# A helical minibinder against CheW

The starting design is a 71-residue helical minibinder aimed at the chemotaxis protein CheW from Eubacteriales. All structures and effects on binding described here come from computer prediction, not from experiments.

Starting design: GIEKVIRFFKEQGLMEKVGIVAKYAFGPNMPLYSTKEILIETFKAFLTIMRNKGSITEEQFKEFMEELDND

Target: MAAEVSKQYIIIYLNNIPHAIEIKYIESIIVMQNITRIPKAQSYFKGVINLRGDVVPVMSLRLRLKMDECDYTNSTRIIILKLEEHGAPVGVIVDAVKEVISLDDSDIEKLSYDETEEKASNSLGIGKYKDELISILNVPSIIGGEKKND

Here is the predicted structure of the unmutated complex.
């Protein structure tokens, strides 16, 4: 019997709504720190931080997904993401981080059957976990995808 | 002018990182601004971080900021 493929995700919250980020993209999770603004930057770009001597861009995941911004709290985190092991890191601000979960193919309903549409979407699909529906974020599209400008 | 700041960032090996940050900062809005405007704002952020972590002196910071403002 062939084993189902299982992947690990971190559950994060935006406006009390759970989302999943596949762990393979996560380099680290840090607490909020001062962010240096860049004037005239696009709305979801918050600025840059000094992360152990590296200058790392940081964006609001709420704004990137077209949600309203909120005030930061003690639960607010910056998730440092890389698309590949040697890629440039990018930080995304989330309201909170909850837990690590495992999902296999049977737990996930894909939103698109067309590979082109899937690459353009902010969501890869809907995972079911403990009777909740959780949007699985398309990390490459969110932090790497300028669909028309690259 | 901005040429002195560009030379400094090239000497520090930071121009590729500046480009990556500028891409994230401006993204689809890059056509709304000149390359010069994009670089000025991005350099200012880098210089601020470098001053705060002690990689440049306050005097160097002020000089570079003046070069960016006078261009």
């Amino acid at each position: 019997m062939a084993a189902e493929v299982s992947k690990q995700y971190i559950i994060i919250y935006l406006n009390n709504i759970p989302h999943a980020i596949e762990i393979k993209y996560i380099e680290s999770i840090i607490v909020m720190q001062n962010i240096t603004r860049i004037p005239k930057a696009q709305s979801y770009f918050k600025g840059v931080i000094n992360l152990r001597g590296d200058v790392v861009p940081v964006m609001s995941l709420r704004l990137r997904l077209k949600m309203d911004e909120c005030d930061y709290t003690n639960s607010t985190r910056i998730i440092i993401l890389k698309l590949e092991e040697h890629g440039a890191p990018v930080g995304v601000i989330v309201d909170a981080v909850k837990e690590v979960i495992s999902l296999d193919d049977s737990d996930i309903e894909k939103l698109s059957y067309d590979e082109t549409e899937e690459k353009a979407s902010n969501s890869l699909g809907i995972g079911k976990y403990k009777d909740e529906l959780i949007s699985i974020l398309n990390v490459p599209s969110i932090i790497g995808g300028e669909k028309k400008n690259d | 002018g901005i040429e002195k700041v560009i030379r400094f960032f090239k000497e520090q090996g930071l121009m590729e990182k500046v480009g990556i940050v500028a891409k994230y900062a401006f993204g689809p809005n890059m056509p709304l601004y000149s390359t010069k405007e994009i670089l000025i704002e991005t350099f200012k952020a880098f210089l601020t971080i470098m001053r705060n972590k002690g990689s440049i002196t306050e005097e160097q910071f002020k000089e570079f900021m003046e070069e960016l403002d006078n261009d």

The binder meets CheW with helices 2 and 3 and the loop between them. On helix 2, Val21 rests on target Val48, Tyr24 lies over target Phe45, Pro57, Met59 and Val90, and Ala25 and Phe26 meet the target loop running from Ile38 to Gln42. On helix 3, Ala45 touches target Ile38, while Phe46 and Ile49 cover target Val55. Binder Lys17 and Glu37 form salt bridges with target Asp54 and Lys40, respectively.

Each design below is compared with its parent, the best design up to that point. Changes always refer to the binder and are carried forward only where stated.

## The connecting loop and its flanking helices

Design 1. Is the variant with p.Pro28Ser and p.Asn29Leu predicted to be a poorer binder than the parent?

Result: No, it is predicted to be a better one. Asn29 only grazes target Gln42, whereas leucine settles against it. Ser28, like the proline, stays at the fringe of target Gln42 and Glu146. Added packing or a more flexible loop could be responsible, since the changes come together. Both are carried forward.

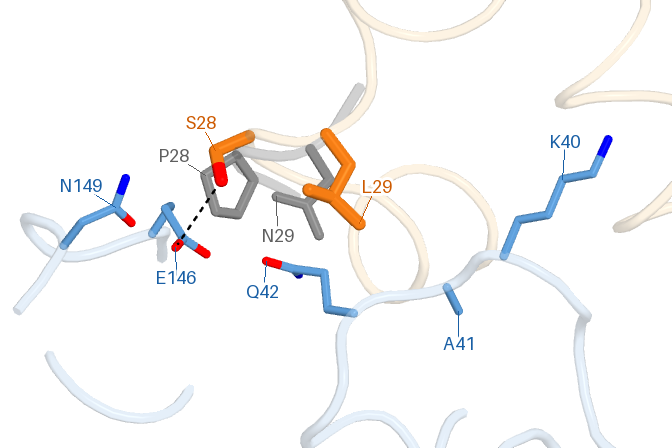
The p.Pro28Ser and p.Asn29Leu changes near target Gln42 and Glu146, with old side chains gray, new ones orange and target residues blue. Each close-up shows one of several predicted models, with close polar atoms joined by dashes; the description keeps to bonds found in a majority of the models.

Design 2. What is the impact of p.Phe26Ile with p.Ala45Tyr on predicted binding strength?

Result: It decreases sharply, and no reliable bound arrangement emerges. In the parent, Phe26 covers target Ile38, Lys40 and Ala41, and Ala45 also touches that isoleucine. Removing one ring may leave a gap, and adding the other may crowd the interface.

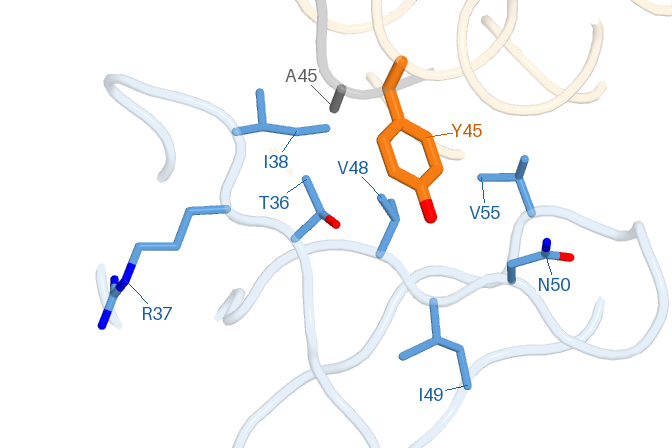
The p.Ala45Tyr change beside target Thr36, Ile38 and Val48.

Design 3. Is p.Lys53Arg harmful or helpful in the model?

Result: Helpful, apparently. Lysine, on helix 3, hydrogen-bonds to the backbone of target Gly53. Arginine keeps that bond, lies against the glycine and adds a hydrogen bond to target Asn50. Its broad guanidinium group probably suits this polar spot because it can serve several acceptors at once. This design becomes the parent.

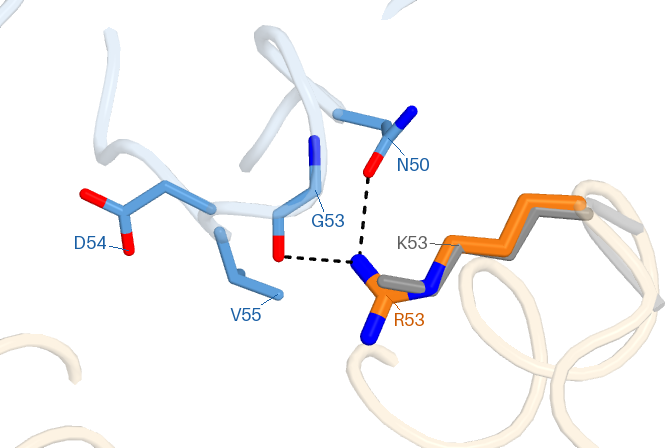
The p.Lys53Arg change with target Asn50 and Gly53.

## Helices 2 and 3 along the target's strands

Design 4. How is the computed thermodynamic favorability of binding affected by p.Lys17Val with p.Ala25Tyr?

Result: It falls steeply, leaving the binder without a dependable placement. Valine cannot replace the salt bridge from Lys17 to target Asp54. Ala25 sits against target Ile38 and Phe45, close enough for its backbone to bond with that of target Gln42, so a tyrosine may not fit. Either change could be to blame.

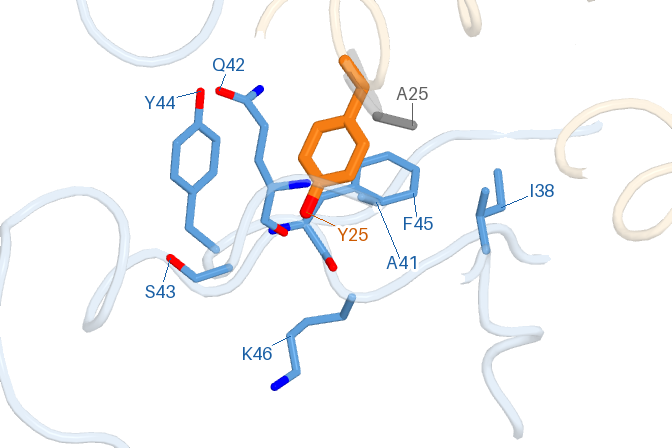
The p.Ala25Tyr change, laid onto the parent's pose, near target Ile38, Gln42 and Phe45.

Design 5. Do p.Tyr24Trp and p.Phe46Met give tighter, looser or the same predicted binding?

Result: Looser. Tryptophan covers the same nonpolar patch as tyrosine, but touches target Ile143 without hydrogen-bonding to its backbone. Met46 still meets target Val55, and binder Lys17 gains packing and a backbone hydrogen bond there. With so much contact preserved, the loss has no clear explanation and cannot be assigned to one change.

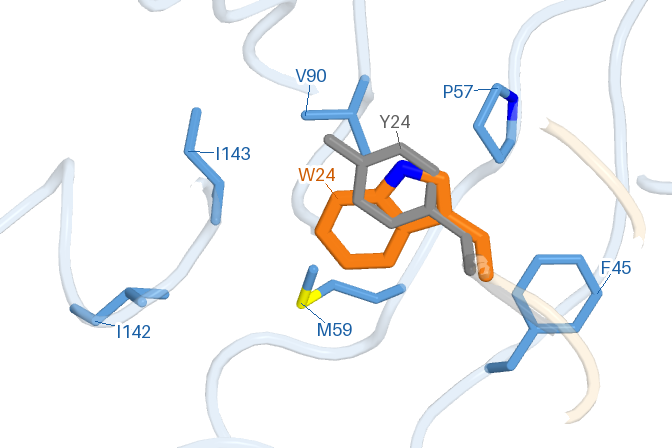
The p.Tyr24Trp change over target Phe45, Pro57, Met59, Val90 and Ile143.

Design 6. Would p.Ile49Leu be expected to make the binder worse or better?

Result: Worse. The binder's isoleucine fits among target Thr36, Val48, Ile49, Asn50 and Val55. Leucine keeps these neighbors except Asn50. The two side chains have the same size and similar hydrophobicity, which suggests that the position of the branch matters.

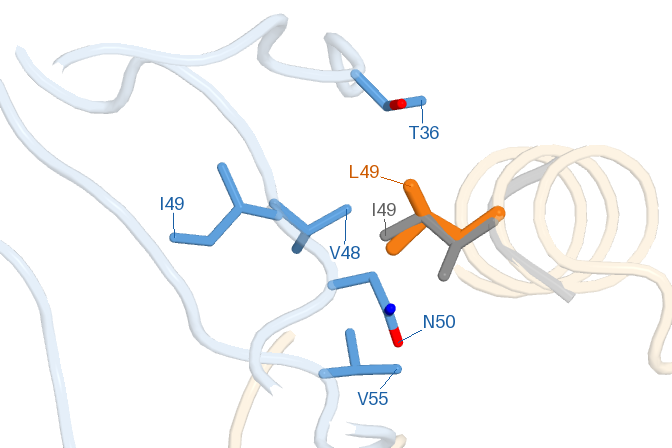
The p.Ile49Leu change among target Thr36, Val48, Ile49, Asn50 and Val55.

Design 7. Is the variant with p.Ala25Lys and p.Arg53His predicted to bind more poorly than the parent?

Result: Yes, far more poorly by prediction, with no trustworthy complex. Lysine puts length and charge where alanine nestles against nonpolar target Ile38 and Phe45. Histidine may be too short to reproduce the arginine's bonds to target Asn50 and Gly53. Both are plausible liabilities.

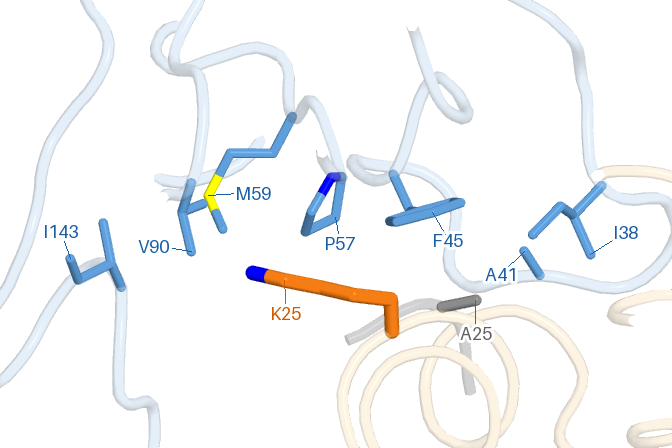
The p.Ala25Lys change, laid onto the parent's pose, near target Ile38, Phe45 and Pro57.

Design 8. What do p.Lys23Arg and p.Ile49Leu do to modelled binding strength?

Result: It decreases. Lys23 only brushes target Gln42, and arginine finds no lasting partner. Leu49 again misses target Asn50. Because the leucine is unfavorable alone, it is the likelier cause, and the arginine does not rescue it.

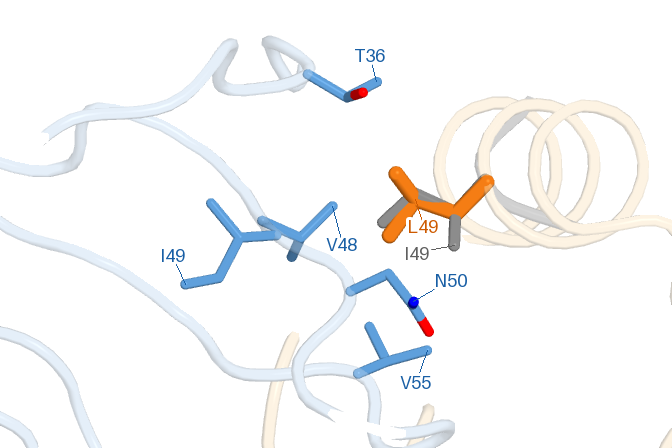
The p.Ile49Leu change in this design, with target Val48, Asn50 and Val55.

Design 9. Is p.Val21Leu predicted to be harmful or helpful?

Result: Harmful, apparently. Valine rests on target Val48, and leucine extends to target Val55 and Pro57 as well. Meanwhile, binder Tyr24 loses touch with target Met59. The longer side chain may disturb how helix 2 sits, so touching more residues need not mean fitting better.

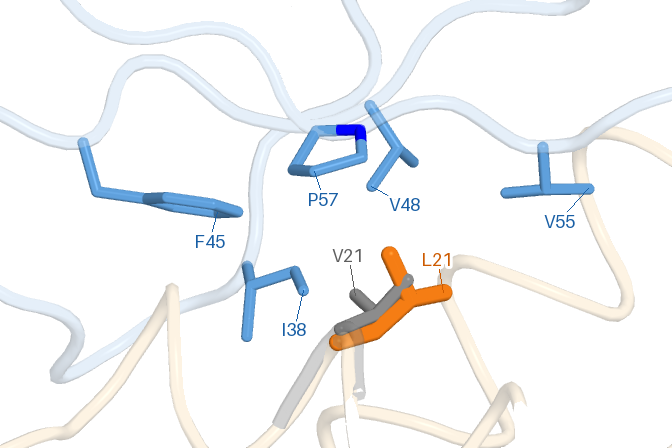
The p.Val21Leu change beside target Val48, Val55 and Pro57.

## The charged rim and the nonpolar center

Design 10. How does p.Glu41Asp affect the computed favorability of binding?

Result: It is essentially unaffected, and the parent stays. Aspartate keeps the glutamate's contact with target Pro39 and adds a salt bridge to target Lys40. Charge pairs at an interface's edge compete with water, which may explain why this one brings no evident gain.

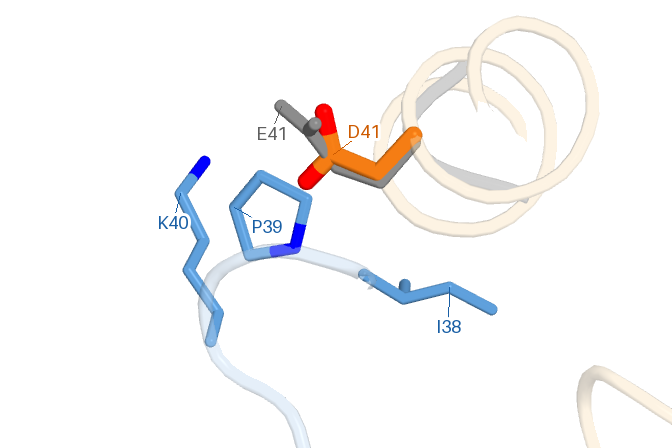
The p.Glu41Asp change next to target Pro39 and Lys40.

Design 11. What is the predicted verdict on p.Ala25Leu with p.Arg53Val: tighter, looser or the same?

Result: Much looser. Leu25 keeps the alanine's contacts and also reaches target Ala41, Val48 and Pro57. However, binder Ile20, Val21 and Tyr24 let go of target Ala88, Val48 and Phe45, respectively, as though the leucine props helix 2 away. Val53 also gives up the arginine's hydrogen bonds and only skims target Asn50, so both changes may contribute.

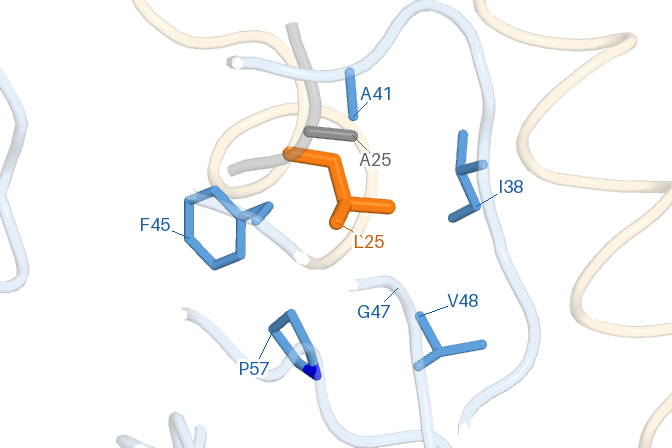
The p.Ala25Leu change among target Ile38, Ala41, Phe45, Val48 and Pro57.

Design 12. In the model, would p.Val21Ala make binding worse or better?

Result: Worse. Where valine presses on target Val48, alanine makes only glancing contact with it and with target Phe45. Taken with the leucine variant, this suggests a space of intermediate size, which alanine underfills and leucine overfills.

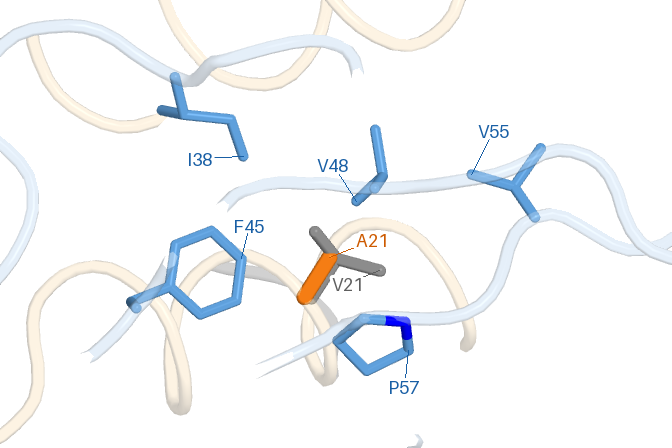
The p.Val21Ala change near target Phe45 and Val48.

Design 13. Is the variant with p.Tyr24Ile and p.Thr35Glu expected to be a poorer binder than the parent?

Result: No, it is expected to be a better one, and both changes are carried forward. Ile24 keeps target Phe45 and Pro57 but gives up Met59, Val90 and the hydrogen bonds to Gln42 and Ile143. Binder Val21 shifts from target Val48 to Pro57, and binder Ala25 leaves target Ile38. Binder Ser28 and the backbone of Phe26 now hydrogen-bond to target Gln42.

The smaller side chain may let helix 2 and the loop settle differently. Position 35 has no lasting target contact before or after, but glutamate could act through charge or helix stability, so the credit remains undivided.

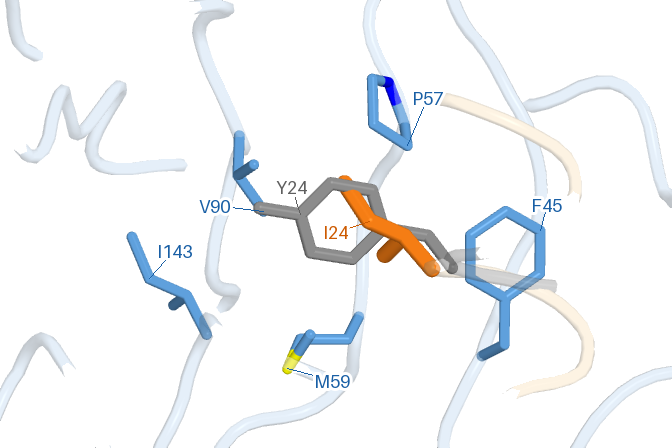
The p.Tyr24Ile change over target Phe45, Pro57, Met59 and Val90.

## Around the target's Thr36 to Gln42 loop

Design 14. What is the impact of p.Glu37Trp with p.Ala45Val on predicted binding strength?

Result: It decreases. In this parent, Glu37 only just reaches target Lys40, whereas tryptophan lies against it. Val45 adds target Thr36 and Val48 to the alanine's contact with Ile38. The extra packing does not pay. Crowding at position 45 or loss of an acidic group near the lysine could explain why.

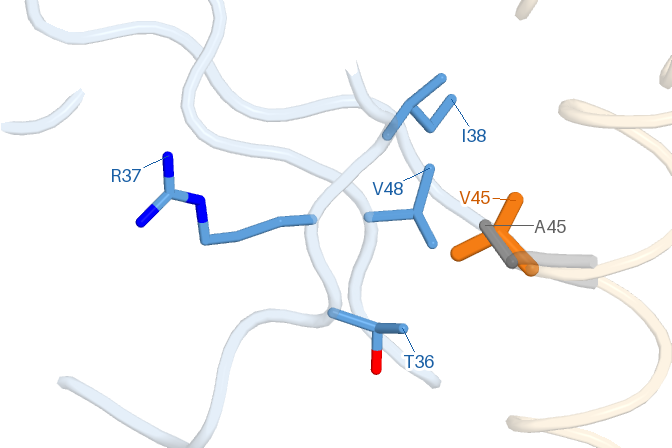
The p.Ala45Val change beside target Thr36, Ile38 and Val48.

Design 15. Is p.Lys23Ile with p.Tyr33Phe harmful or helpful, as modelled?

Result: Very harmful, apparently, and the binder's position becomes uncertain. Lys23 has no stable target partner, and Tyr33 leans on target Lys40 with a ring that phenylalanine retains. These contacts do not explain so large a loss, and an effect on the binder's own structure is possible.

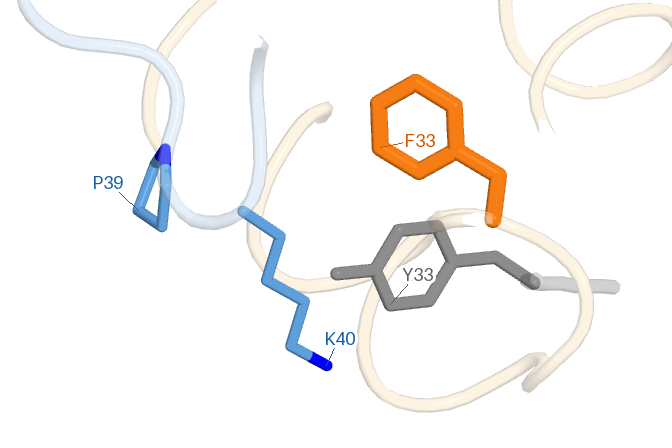
The p.Tyr33Phe change, laid onto the parent's pose, near target Pro39 and Lys40.

Design 16. How is the predicted favorability of binding affected by p.Phe26Ile alone?

Result: It goes down greatly. Phenylalanine covers target Ile38, Lys40 and Ala41, and its backbone bonds to target Gln42. Isoleucine merely grazes Gln42. Binder Ile24 also loses target Pro57, and binder Ser28 loses its hydrogen bond, although binder Thr42 picks up target Ile38. The ring appears to anchor this region, and its removal may have been enough to undo design 2.

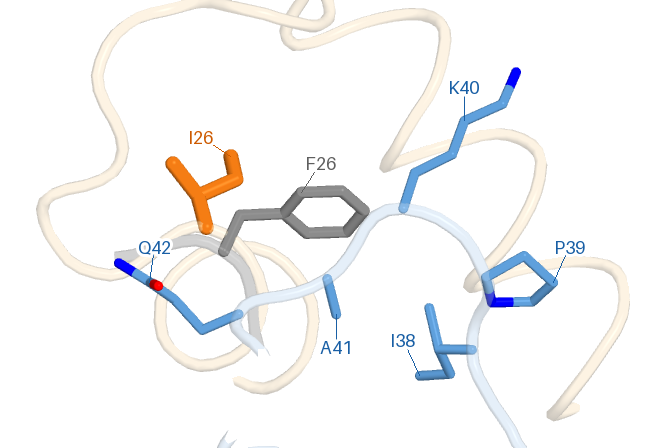
The p.Phe26Ile change along target Ile38, Lys40, Ala41 and Gln42.

Design 17. Is computed binding tighter, looser or the same with p.Leu29Asn and p.Glu66Asn?

Result: About the same, so the parent stays. Asn29 rests on target Gln42 as leucine does, and adds hydrogen bonds to the backbone of target Lys40 and Ala41. The binder's backbone bond to target Gln42 moves from Phe26 to Ile24. Position 66, on helix 4, stays clear of the target. Leucine at position 29 therefore seems dispensable in this setting.

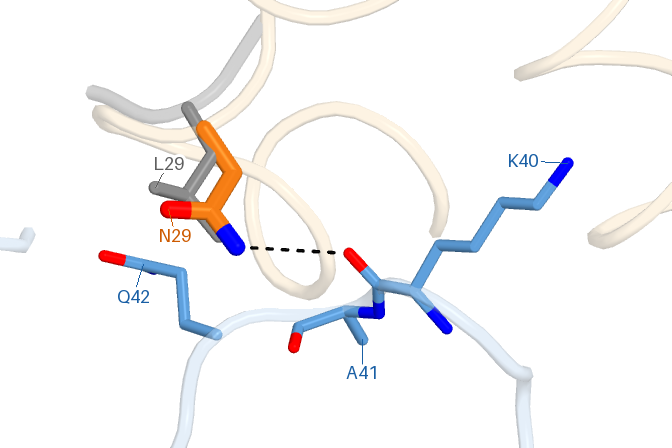
The p.Leu29Asn change beside target Lys40, Ala41 and Gln42.

Design 18. Would p.Ala45Leu with p.Ile49Leu be predicted to make the binder worse or better?

Result: Much worse. Leu45 spreads beyond target Ile38 to Thr36, Phe45 and Val48, while Leu49 keeps the isoleucine's present partners, including target Asn50. Elsewhere on helix 3, Glu41 slips from target Pro39 to Lys40, and Arg53 shifts its packing from target Gly53 to Asn50. Bulk at position 45 may displace the helix, compounding a change at position 49 that is unfavorable alone in an earlier parent.

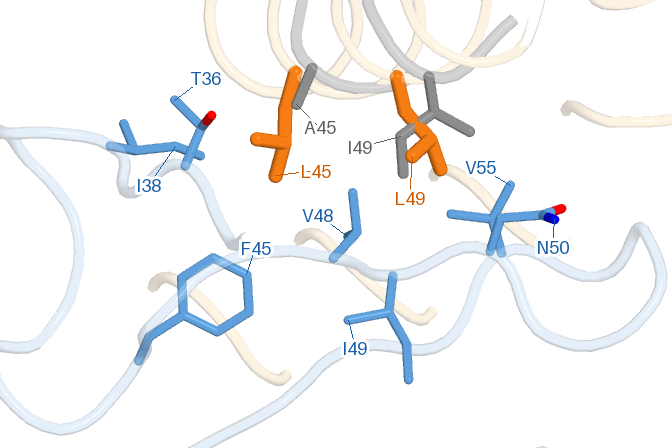
The p.Ala45Leu and p.Ile49Leu changes among target Thr36, Ile38, Phe45, Val48 and Val55.

## The interface as a whole

Design 13 is the best overall. It carries p.Tyr24Ile, p.Pro28Ser, p.Asn29Leu, p.Thr35Glu and p.Lys53Arg, and it is predicted to bind far better than the starting design, with a confidently modelled interface.

Final design: GIEKVIRFFKEQGLMEKVGIVAKIAFGSLMPLYSEKEILIETFKAFLTIMRNRGSITEEQFKEFMEELDND

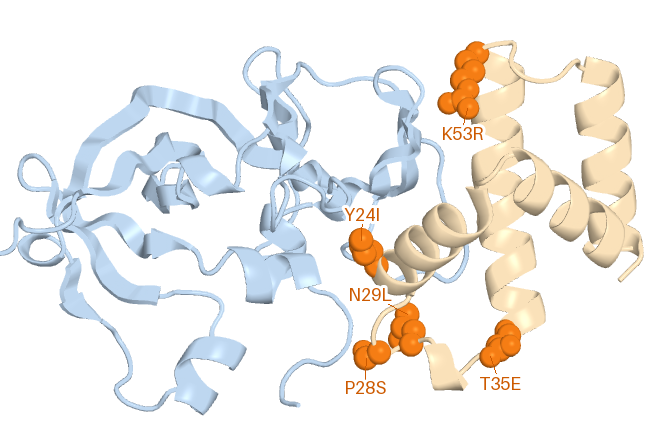
The final complex, with the target pale blue, the binder pale orange and the side chains that differ from the start as orange spheres.

Against CheW, the predictions favor a closely fitted nonpolar center. The clearest preferences are for binder Phe26 to lay its ring over target Ile38, Lys40 and Ala41, for Ile49 to fit against the target strands at Val48 and Val55, and for position 21 to hold a medium-sized valine. Isoleucine at position 24 appears sufficient for target Phe45 and Pro57. Binder positions 25 and 45 seem to need alanine's small size: every larger replacement is predicted to bind worse, although each comes with a second change.

At the polar edges, the predictions favor binder Arg53 bridging target Asn50 and Gly53. The best design also keeps Lys17 paired with target Asp54 and sets Ser28 against target Gln42, while binder positions 29 and 41 tolerate the alternatives tried. They argue against removing the ring at position 26, substituting leucine at positions 21 or 49, and adding bulk where the helices already lie close to CheW.